# Antibody variants against the BMX PH domain

A lone tryptophan sits on a helix in the PH domain of the mouse cytoplasmic tyrosine-protein kinase BMX. That helix and the neighbouring strands and loops formed the target site for an antibody Fv.

Target sequence: KSILEELLLKKSQQKKKMSPNNYKERLFVLTKTSLSYYEYDKMKRGSRKGSIEIKKIRCVEKVNLEEQTPVERQYPFQIVYKDGLLYVYASNEESRCQWLKALQKEIR

Starting binder: VH: QVQLVQSGAEVKKPGASVKVSCKASGYTFTDDTAHWVRQAPGQGLEWMGRIIVDIDIIKYAPRLQDRVTMTRDTSTSTVYMELSSLRSEDTAVYYCARVGANKKMYWGQGTTVTVSS VL: DVVMTQSPLSLPVTLGQPASISCKSSQSVLKGRIIGTVNWFQQRPGQSPRRLIYEKSKRASGVPDRFSGSGSGTDFTLKISRVEAEDVGVYYCMQEIFGISTFGQGTRLEIK

Backbone model:
């Protein structure tokens, strides 16, 4: 039922391209209708911290980051949607490519 | 010259705790990931957990999560691993490994922890 | 729980000949289609481990080009094109999924 699930690092930024924010690890879950993210601890999915309807996503793309990110998480992409912007950090290039491919397919 | 220096060997009784330190020198680790890996005598490697040092985000191996605590002190470039409720099967060499901006992974020389009655 | 199964566990090789070590992940049934990152490590006798390959196929700095990594799905391979005496040791794969890493059992490479 889910298309992709992965524990990713997130820096949330609504209505602004760049703002100071905390980094959080979240379990991201992509379905045909939504992209949701949850607390994830002790091998269990926790409360949902956000959800974006796929039809509201405008684009998903790699981004160039400023130098102040965790270096092992140097595979960022952004999700631009109707009401905001979400920065997501993959742990490796293959993971980033898989997420971009899956999201781009679902937003057509 | 990057060097990871771990604290010295420890002998512990069952039920005690041990805290191993891993200090970096010759490189400023302000945004690295540190891993802890142990190896029992004659056995393979076992991953214990990792900490993303600058943002203090930690994951522990599920089999150890109730007994292991990882912390850091960024002012001294030091990370720590503490294992509680020690058992004889915790006898091992404990390694730290740290990876920074250049994707080069550095390893400490290991810390022998012996748990015996 | 992910299990990484290495084969062979013992690998005697003639100097100058190729060597190949296989690693298989049990993770093919996890939700989604995310392929976790795979690393390969070498531990020479009496030494700390060192990373040879990260992100499945990228050679770590200072690692000779005779080492290569590859794989797809749940199957991963480390190859040494021409074994040298200094390659004696134990080789481990490790896969990270959902922030949790798991080592394979190790493959002991020996010169016969």
């Amino acid at each position: 039922k889910s298309i992709l699930e992965e524990l990713l690092l997130k820096k949330s930024q609504q209505k602004k391209k760049m703002s100071p924010n905390n980094y959080k690890e979240r379990l991201f879950v992509l379905t045909k209708t939504s992209l949701s993210y949850y607390e994830y601890d002790k091998m269990k999915r926790g409360s949902r911290k956000g959800s974006i309807e796929i039809k509201k996503i405008r684009c998903v793309e790699k981004v160039n980051l400023e130098e102040q990110t965790p270096v092992e998480r140097q595979y960022p992409f952004q999700i631009v949607y109707k009401d905001g912007l979400l920065y997501v950090y993959a742990s490796n290039e293959e993971s980033r490519c898989q997420w971009l491919k899956a999201l781009q397919k679902e937003i057509r | 010259q990057v060097q990871l220096v771990q604290s010295g060997a420890e002998v512990k009784k069952p039920g005690a705790s041990v805290k191993v330190s891993c200090k970096a020198s010759g490189y400023t680790f302000t945004d690295d990931t540190a891993h802890w890996v142990r190896q029992a005598p004659g056995q393979g490697l076992e991953w214990m957990g990792r900490i993303i040092v600058d943002i203090d985000i930690i994951k522990y191996a599920p089999r150890l999560q109730d007994r292991v605590t990882m912390t850091r002190d960024t002012s001294t470039s030091t990370v720590y691993m503490e294992l509680s409720s020690l058992r004889s099967e915790d006898t091992a060499v404990y390694y730290c490994a740290r990876v920074g901006a250049n994707k080069k992974m550095y390893w400490g020389q290991g810390t022998t922890v012996t748990v015996s009655s | 729980d992910v299990v990484m199964t290495q084969s062979p566990l013992s690998l005697p090789v003639t100097l100058g000949q190729p060597a190949s070590i296989s690693c298989k992940s049990s993770q093919s049934v996890l939700k989604g289609r995310i392929i976790g990152t795979v690393n390969w490590f070498q531990q020479r006798p009496g030494q700390s481990p060192r990373r040879l390959i990260y992100e499945k196929s990228k050679r770590a700095s200072g690692v000779p080009d005779r080492f290569s990594g590859s794989g797809s799905g749940t199957d991963f391979t480390l190859k040494i094109s021409r074994v040298e005496a200094e390659d004696v040791g134990v080789y481990y794969c490790m896969q990270e999924i959902f922030g949790i890493s798991t080592f394979g059992q190790g493959t002991r490479l020996e010169i016969k």

Every complex described here was modelled, and every binding outcome is a prediction drawn from those models, not a measurement. Binder residues carry H: for the heavy chain or L: for the light chain, while target residues have no prefix. Numbering runs sequentially along each chain and follows no antibody scheme. Each candidate was made from the baseline, the best design so far, and compared with it.

1. The first candidate combined H:Arg50Glu in CDR-H2 with L:Thr37Leu in CDR-L1. The arginine had formed a salt bridge with Glu25 while lying near Arg73, and the threonine had grazed Asn92. Upon these swaps, the complex was predicted to form far less readily. The binder could not be placed reliably. Facing Glu25 with another negative charge was a plausible cause, though neither swap was tested alone.

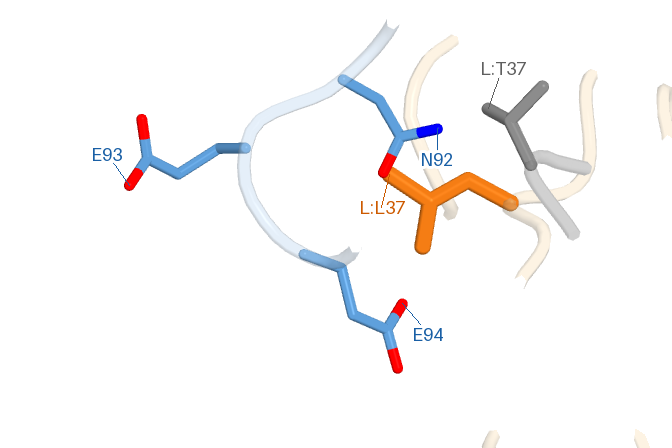
L:Thr37Leu is overlaid on the baseline pose near Asn92, Glu93 and Glu94, with the old side chain gray, the new one orange and target residues blue. Here and below, any dashes link polar atoms that lie close in one sampled model; the description keeps to bonds found in a majority of the models.

2. L:Lys56Val in CDR-L2 came with L:Phe98Arg in CDR-L3. The lysine had paired with Glu94, and the phenylalanine had rested against Glu6, Leu27 and Tyr40. As far as predicted binding went, the pair was severely detrimental. No dependable pose emerged. The lost salt bridge, a charge forced onto a partly hydrophobic patch, or both could have been responsible.

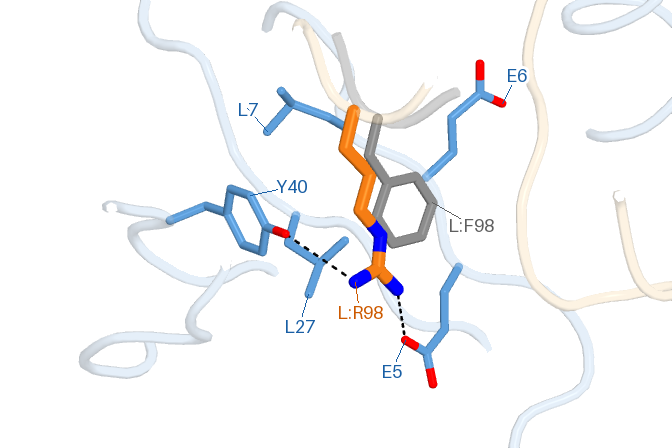
L:Phe98Arg is shown with Glu5, Glu6, Leu7, Leu27 and Tyr40.

3. H:Ile55Phe in CDR-H2 was paired with H:Val99Ile in CDR-H3. H:Ile55 had touched Leu9 and Tyr23, while H:Val99 had only brushed Glu72. Here is what the swaps did: they raised predicted affinity greatly, and this candidate became the baseline. H:Phe55 lay against Tyr23 and Pro70, and H:Ile99 lightly touched Val71 and Glu72. Elsewhere, L:Arg33 and L:Ile35 gained backbone-to-backbone hydrogen bonds with Glu5, and L:Ile35 reached Trp99. Aromatic rings pack well against tyrosine and proline, which may have helped, but the credit belonged to the pair.

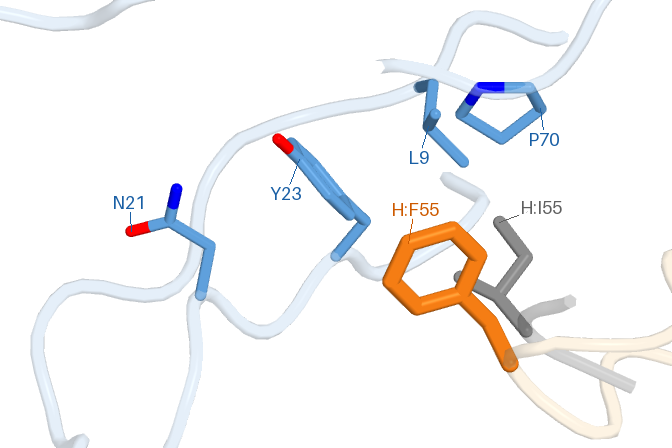
H:Ile55Phe is shown with Leu9, Asn21, Tyr23 and Pro70.

4. L:Ile35Tyr changed a CDR-L1 residue that had nestled among Leu4, Glu6, Gln98 and Trp99 while bonding to the Glu5 backbone. Compared with the baseline, the swap was predicted to reduce affinity sharply. The tyrosine held no stable contact, and L:Arg33 also lost its backbone bond to Glu5. New contacts elsewhere, including hydrogen bonds to Asn92 and Tyr75, did not compensate. The ring was probably the wrong size and shape for this niche.

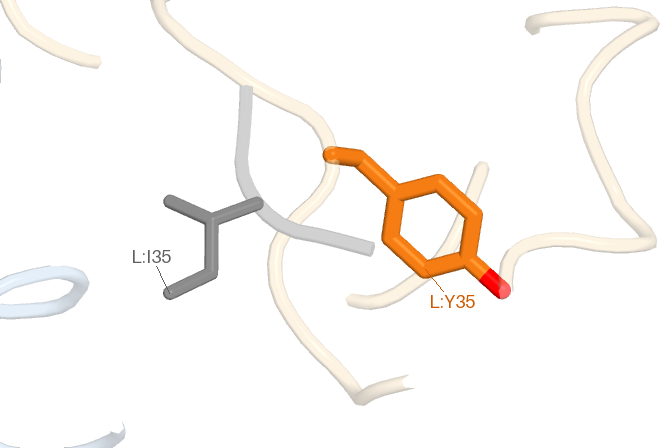
L:Ile35Tyr is shown with the old binder overlaid on the new pose and no target residue near enough to draw.

5. L:Lys56Ile replaced a CDR-L2 lysine that by now only skimmed Glu94. In this binder, the swap boosted predicted binding and was carried forward. The isoleucine made no lasting target contact, while L:Phe98 gained Leu7 and H:Lys103 lost a hydrogen bond to Tyr75. These contacts did not clearly explain the gain. The lysine was evidently dispensable here, which cast more suspicion on L:Phe98Arg in candidate 2.

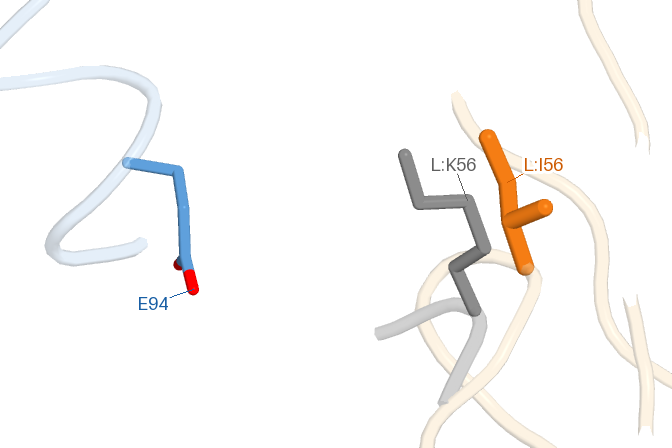
L:Lys56Ile is shown with Glu94.

6. H:Thr33Ser in CDR-H1 accompanied L:Ile35Leu. The threonine had just reached Arg73, and the isoleucine had occupied its niche beside Trp99. With both swaps made, the binder was expected to bind far worse. The serine hydrogen-bonded to Glu72. The leucine kept Leu4, Glu6, Gln98 and the backbone bond, but lost Trp99. Moving the side chain's branch point may have spoiled the fit, although the serine could not be cleared of blame.

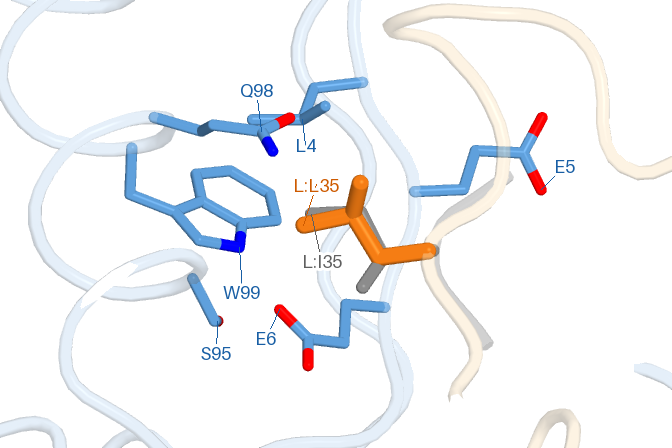
L:Ile35Leu is shown with Leu4, Glu5, Glu6, Gln98 and Trp99.

7. L:Ile35Val, made alone, trimmed a carbon from the side chain that had touched Leu4, Glu6, Gln98 and Trp99. Upon this swap, the complex was predicted to form less readily. Valine retained the strand contacts, including the Glu5 backbone bond, but fell short of Gln98 and Trp99. Isoleucine seemed to have both the length and the shape to bridge strand and helix.

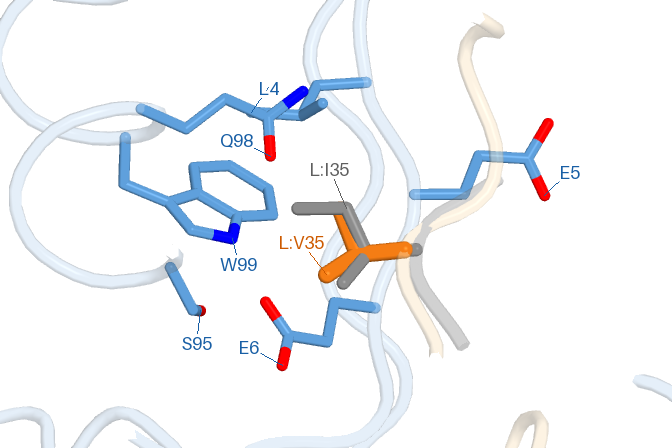
L:Ile35Val is shown with Leu4, Glu5, Glu6, Gln98 and Trp99.

8. H:Lys103Arg altered a CDR-H3 residue in glancing contact with Tyr75, Ser91 and Asn92. As far as predicted binding went, the swap was roughly neutral, so the lysine stayed. The arginine hydrogen-bonded to the Ser91 backbone, while H:Lys59 gained packing against Tyr40 and L:Ile100 lost Met43. Either long, positive side chain apparently served here.

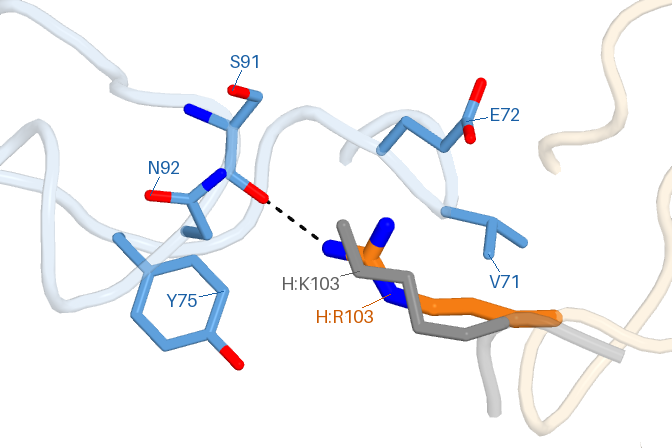
H:Lys103Arg is shown with Val71, Glu72, Tyr75, Ser91 and Asn92.

9. H:Ile57Arg replaced a CDR-H2 residue that had leaned against Glu25. Here is what this did to the binder: it lowered computed affinity steeply. The arginine still touched Glu25 and bonded to the Tyr23 backbone, but it also approached Lys24. Elsewhere, L:Arg33 gained a salt bridge with Glu5 and H:Gln65 lost its hydrogen bond to Asp41. Repulsion from Lys24 may have outweighed the new bonds.

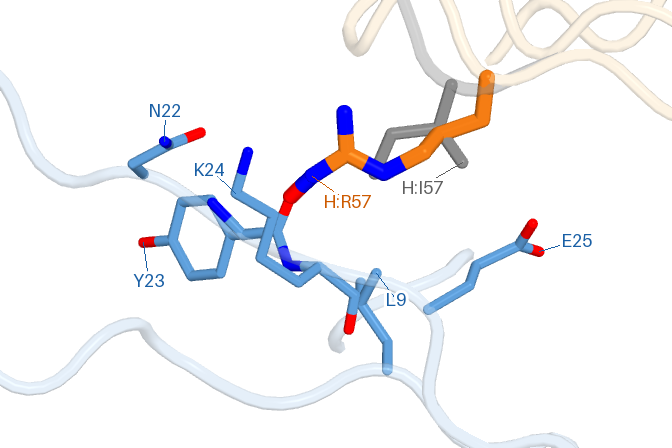
H:Ile57Arg is shown with Tyr23, Lys24 and Glu25.

10. H:Lys103Gly was combined with L:Phe98His. The lysine had lightly touched Tyr75, Ser91 and Asn92, whereas the phenylalanine had covered Glu5, Glu6, Leu7, Leu27 and Tyr40. Compared with the baseline, the pair was predicted to reduce affinity greatly. The pose was too uncertain for contacts to be read. The smaller, more polar histidine may have packed poorly, and glycine may have loosened CDR-H3.

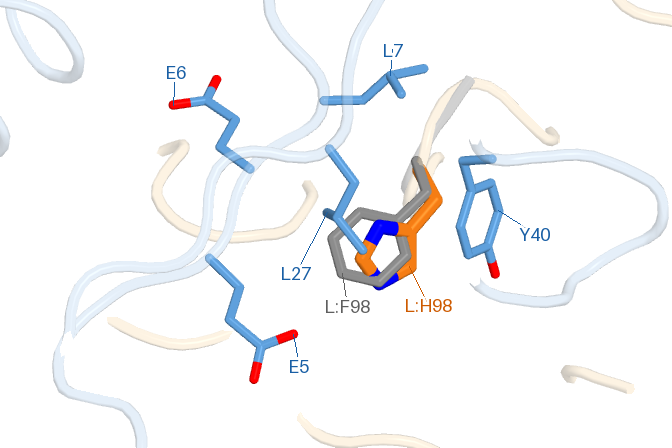
L:Phe98His is overlaid on the baseline pose beside Glu5, Glu6, Leu7, Leu27 and Tyr40.

11. L:Phe98Met changed only the ring lying against Glu5, Glu6, Leu7, Leu27 and Tyr40. In this binder, the swap reduced modelled binding by a wide margin. Methionine kept all those neighbours except Leu7, but H:Gln65 lost Asp41 and Lys42, and L:Ile100 lost Met43. Hydrophobicity alone appeared insufficient, perhaps because a rigid, flat ring also steadied the surrounding interface.

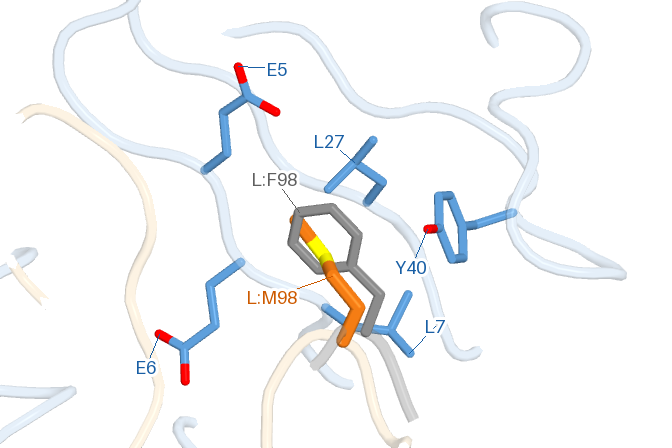
L:Phe98Met is shown with Glu5, Glu6, Leu7, Leu27 and Tyr40.

12. H:Asp31Arg reversed the charge of a CDR-H1 residue that had rested against Arg73 in a salt bridge. With this swap made, the binder was expected to bind better, and it became the baseline. The arginine lay along Gln68, Thr69 and Pro70, hydrogen-bonded to the Thr69 backbone, and made a backbone-to-backbone bond with Val71. H:Thr33 also gained a hydrogen bond to Glu72, and H:Phe55 reached Thr69. A broader fit along this loop was probably worth more than the salt bridge.

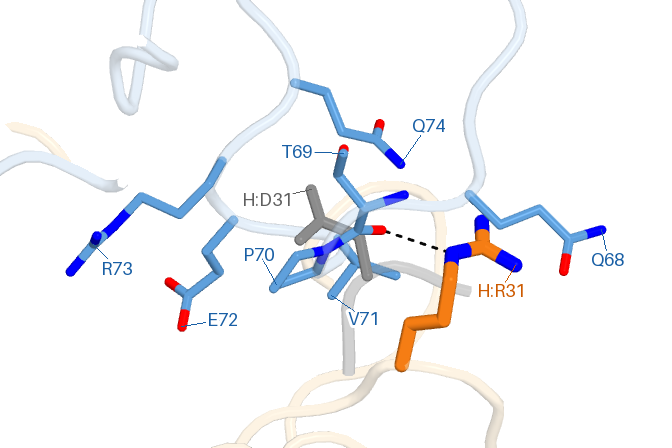
H:Asp31Arg is shown with the target stretch from Gln68 to Gln74.

13. H:Lys59Gln in CDR-H2 came with L:Leu30Phe in CDR-L1. The lysine had formed a salt bridge with Glu25 and bonded to the Tyr40 backbone, and the leucine had grazed Gln98. Upon these swaps, the complex was predicted to form less readily. Glutamine hydrogen-bonded to the same partners, while the phenylalanine found no consistent contact. The H:Thr33 bond to Glu72 and the H:Gln65 bond to Asp41 disappeared, though L:Arg33 gained a salt bridge with Glu5. Losing the charge opposite Glu25 was a likely cost, but it was not isolated.

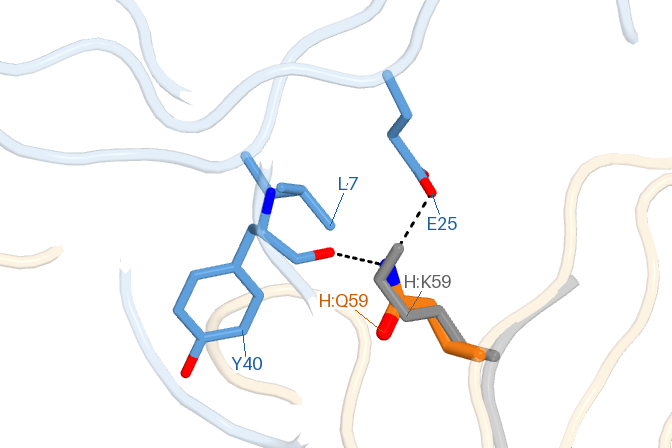
H:Lys59Gln is shown with Leu7, Glu25 and Tyr40.

14. L:Gly32Ser added a small side chain in CDR-L1, where glycine had scarcely met Leu4 and Gln98. As far as predicted binding went, the swap was about neutral and was not kept. Serine made the same faint contacts, suggesting that this position had room for it but little to offer.

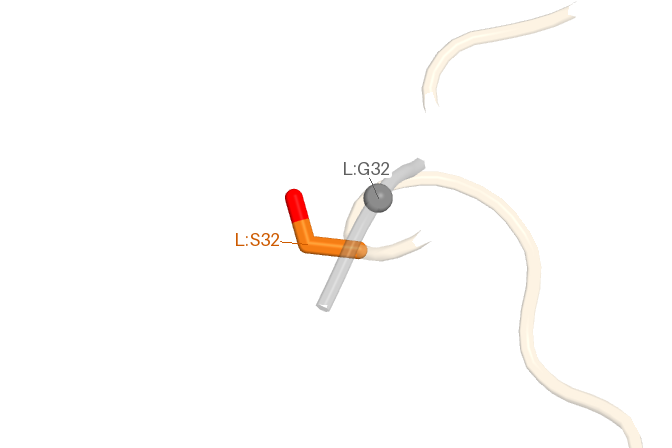
L:Gly32Ser is shown with no target residue near enough to draw.

15. H:Arg31Leu replaced the arginine that had run along Gln68, Thr69 and Pro70 and bonded to the Thr69 and Val71 backbones. Here is what the swap did: it left predicted affinity about unchanged, and the arginine stayed. Leucine lost the Thr69 hydrogen bond but kept the packing and the Val71 bond. The gain in candidate 12 therefore probably owed more to fit than to positive charge.

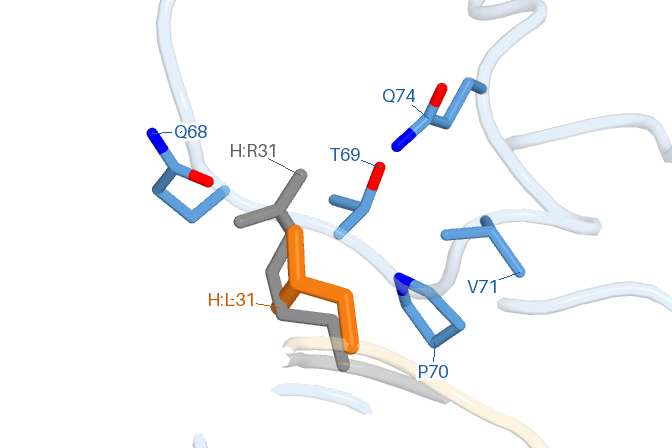
H:Arg31Leu is shown with Gln68, Thr69, Pro70, Val71 and Gln74.

The best design overall was candidate 12, which carried H:Asp31Arg, H:Ile55Phe, H:Val99Ile and L:Lys56Ile. It was predicted to bind far better than the start, and its interface was modelled with confidence.

Final binder: VH: QVQLVQSGAEVKKPGASVKVSCKASGYTFTRDTAHWVRQAPGQGLEWMGRIIVDFDIIKYAPRLQDRVTMTRDTSTSTVYMELSSLRSEDTAVYYCARIGANKKMYWGQGTTVTVSS VL: DVVMTQSPLSLPVTLGQPASISCKSSQSVLKGRIIGTVNWFQQRPGQSPRRLIYEISKRASGVPDRFSGSGSGTDFTLKISRVEAEDVGVYYCMQEIFGISTFGQGTRLEIK

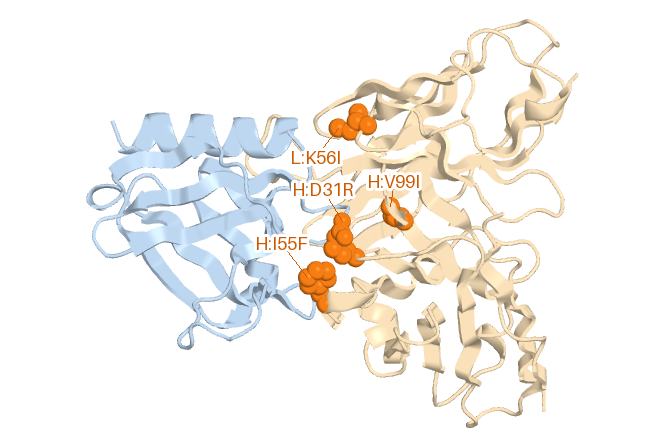
The final complex is shown with the target pale blue, the binder pale orange and the side chains that differ from the start as orange spheres.

On the light chain, the predictions favored precisely shaped hydrophobic side chains. L:Ile35 spanned from Leu4 to Trp99 while its backbone, with that of L:Arg33, paired with Glu5. L:Phe98 covered Leu7, Leu27 and Tyr40. Every candidate that changed L:Ile35 or L:Phe98 fared worse, even with conservative replacements.

On the heavy chain, the predictions favored packing along the loop from Gln68 to Glu72, supplied by arginine or leucine at H:31 and by H:Phe55 and H:Ile99, which were tested only together. They also appeared to favor positive H:Arg50 and H:Lys59 opposite Glu25, though that evidence came from paired swaps. H:103 tolerated arginine, L:32 tolerated serine, and L:56 did better with isoleucine than with lysine. The changes to avoid were reshaping either light-chain anchor, putting arginine in place of H:Ile57 beside Lys24 and, probably, removing the positive charges that faced Glu25.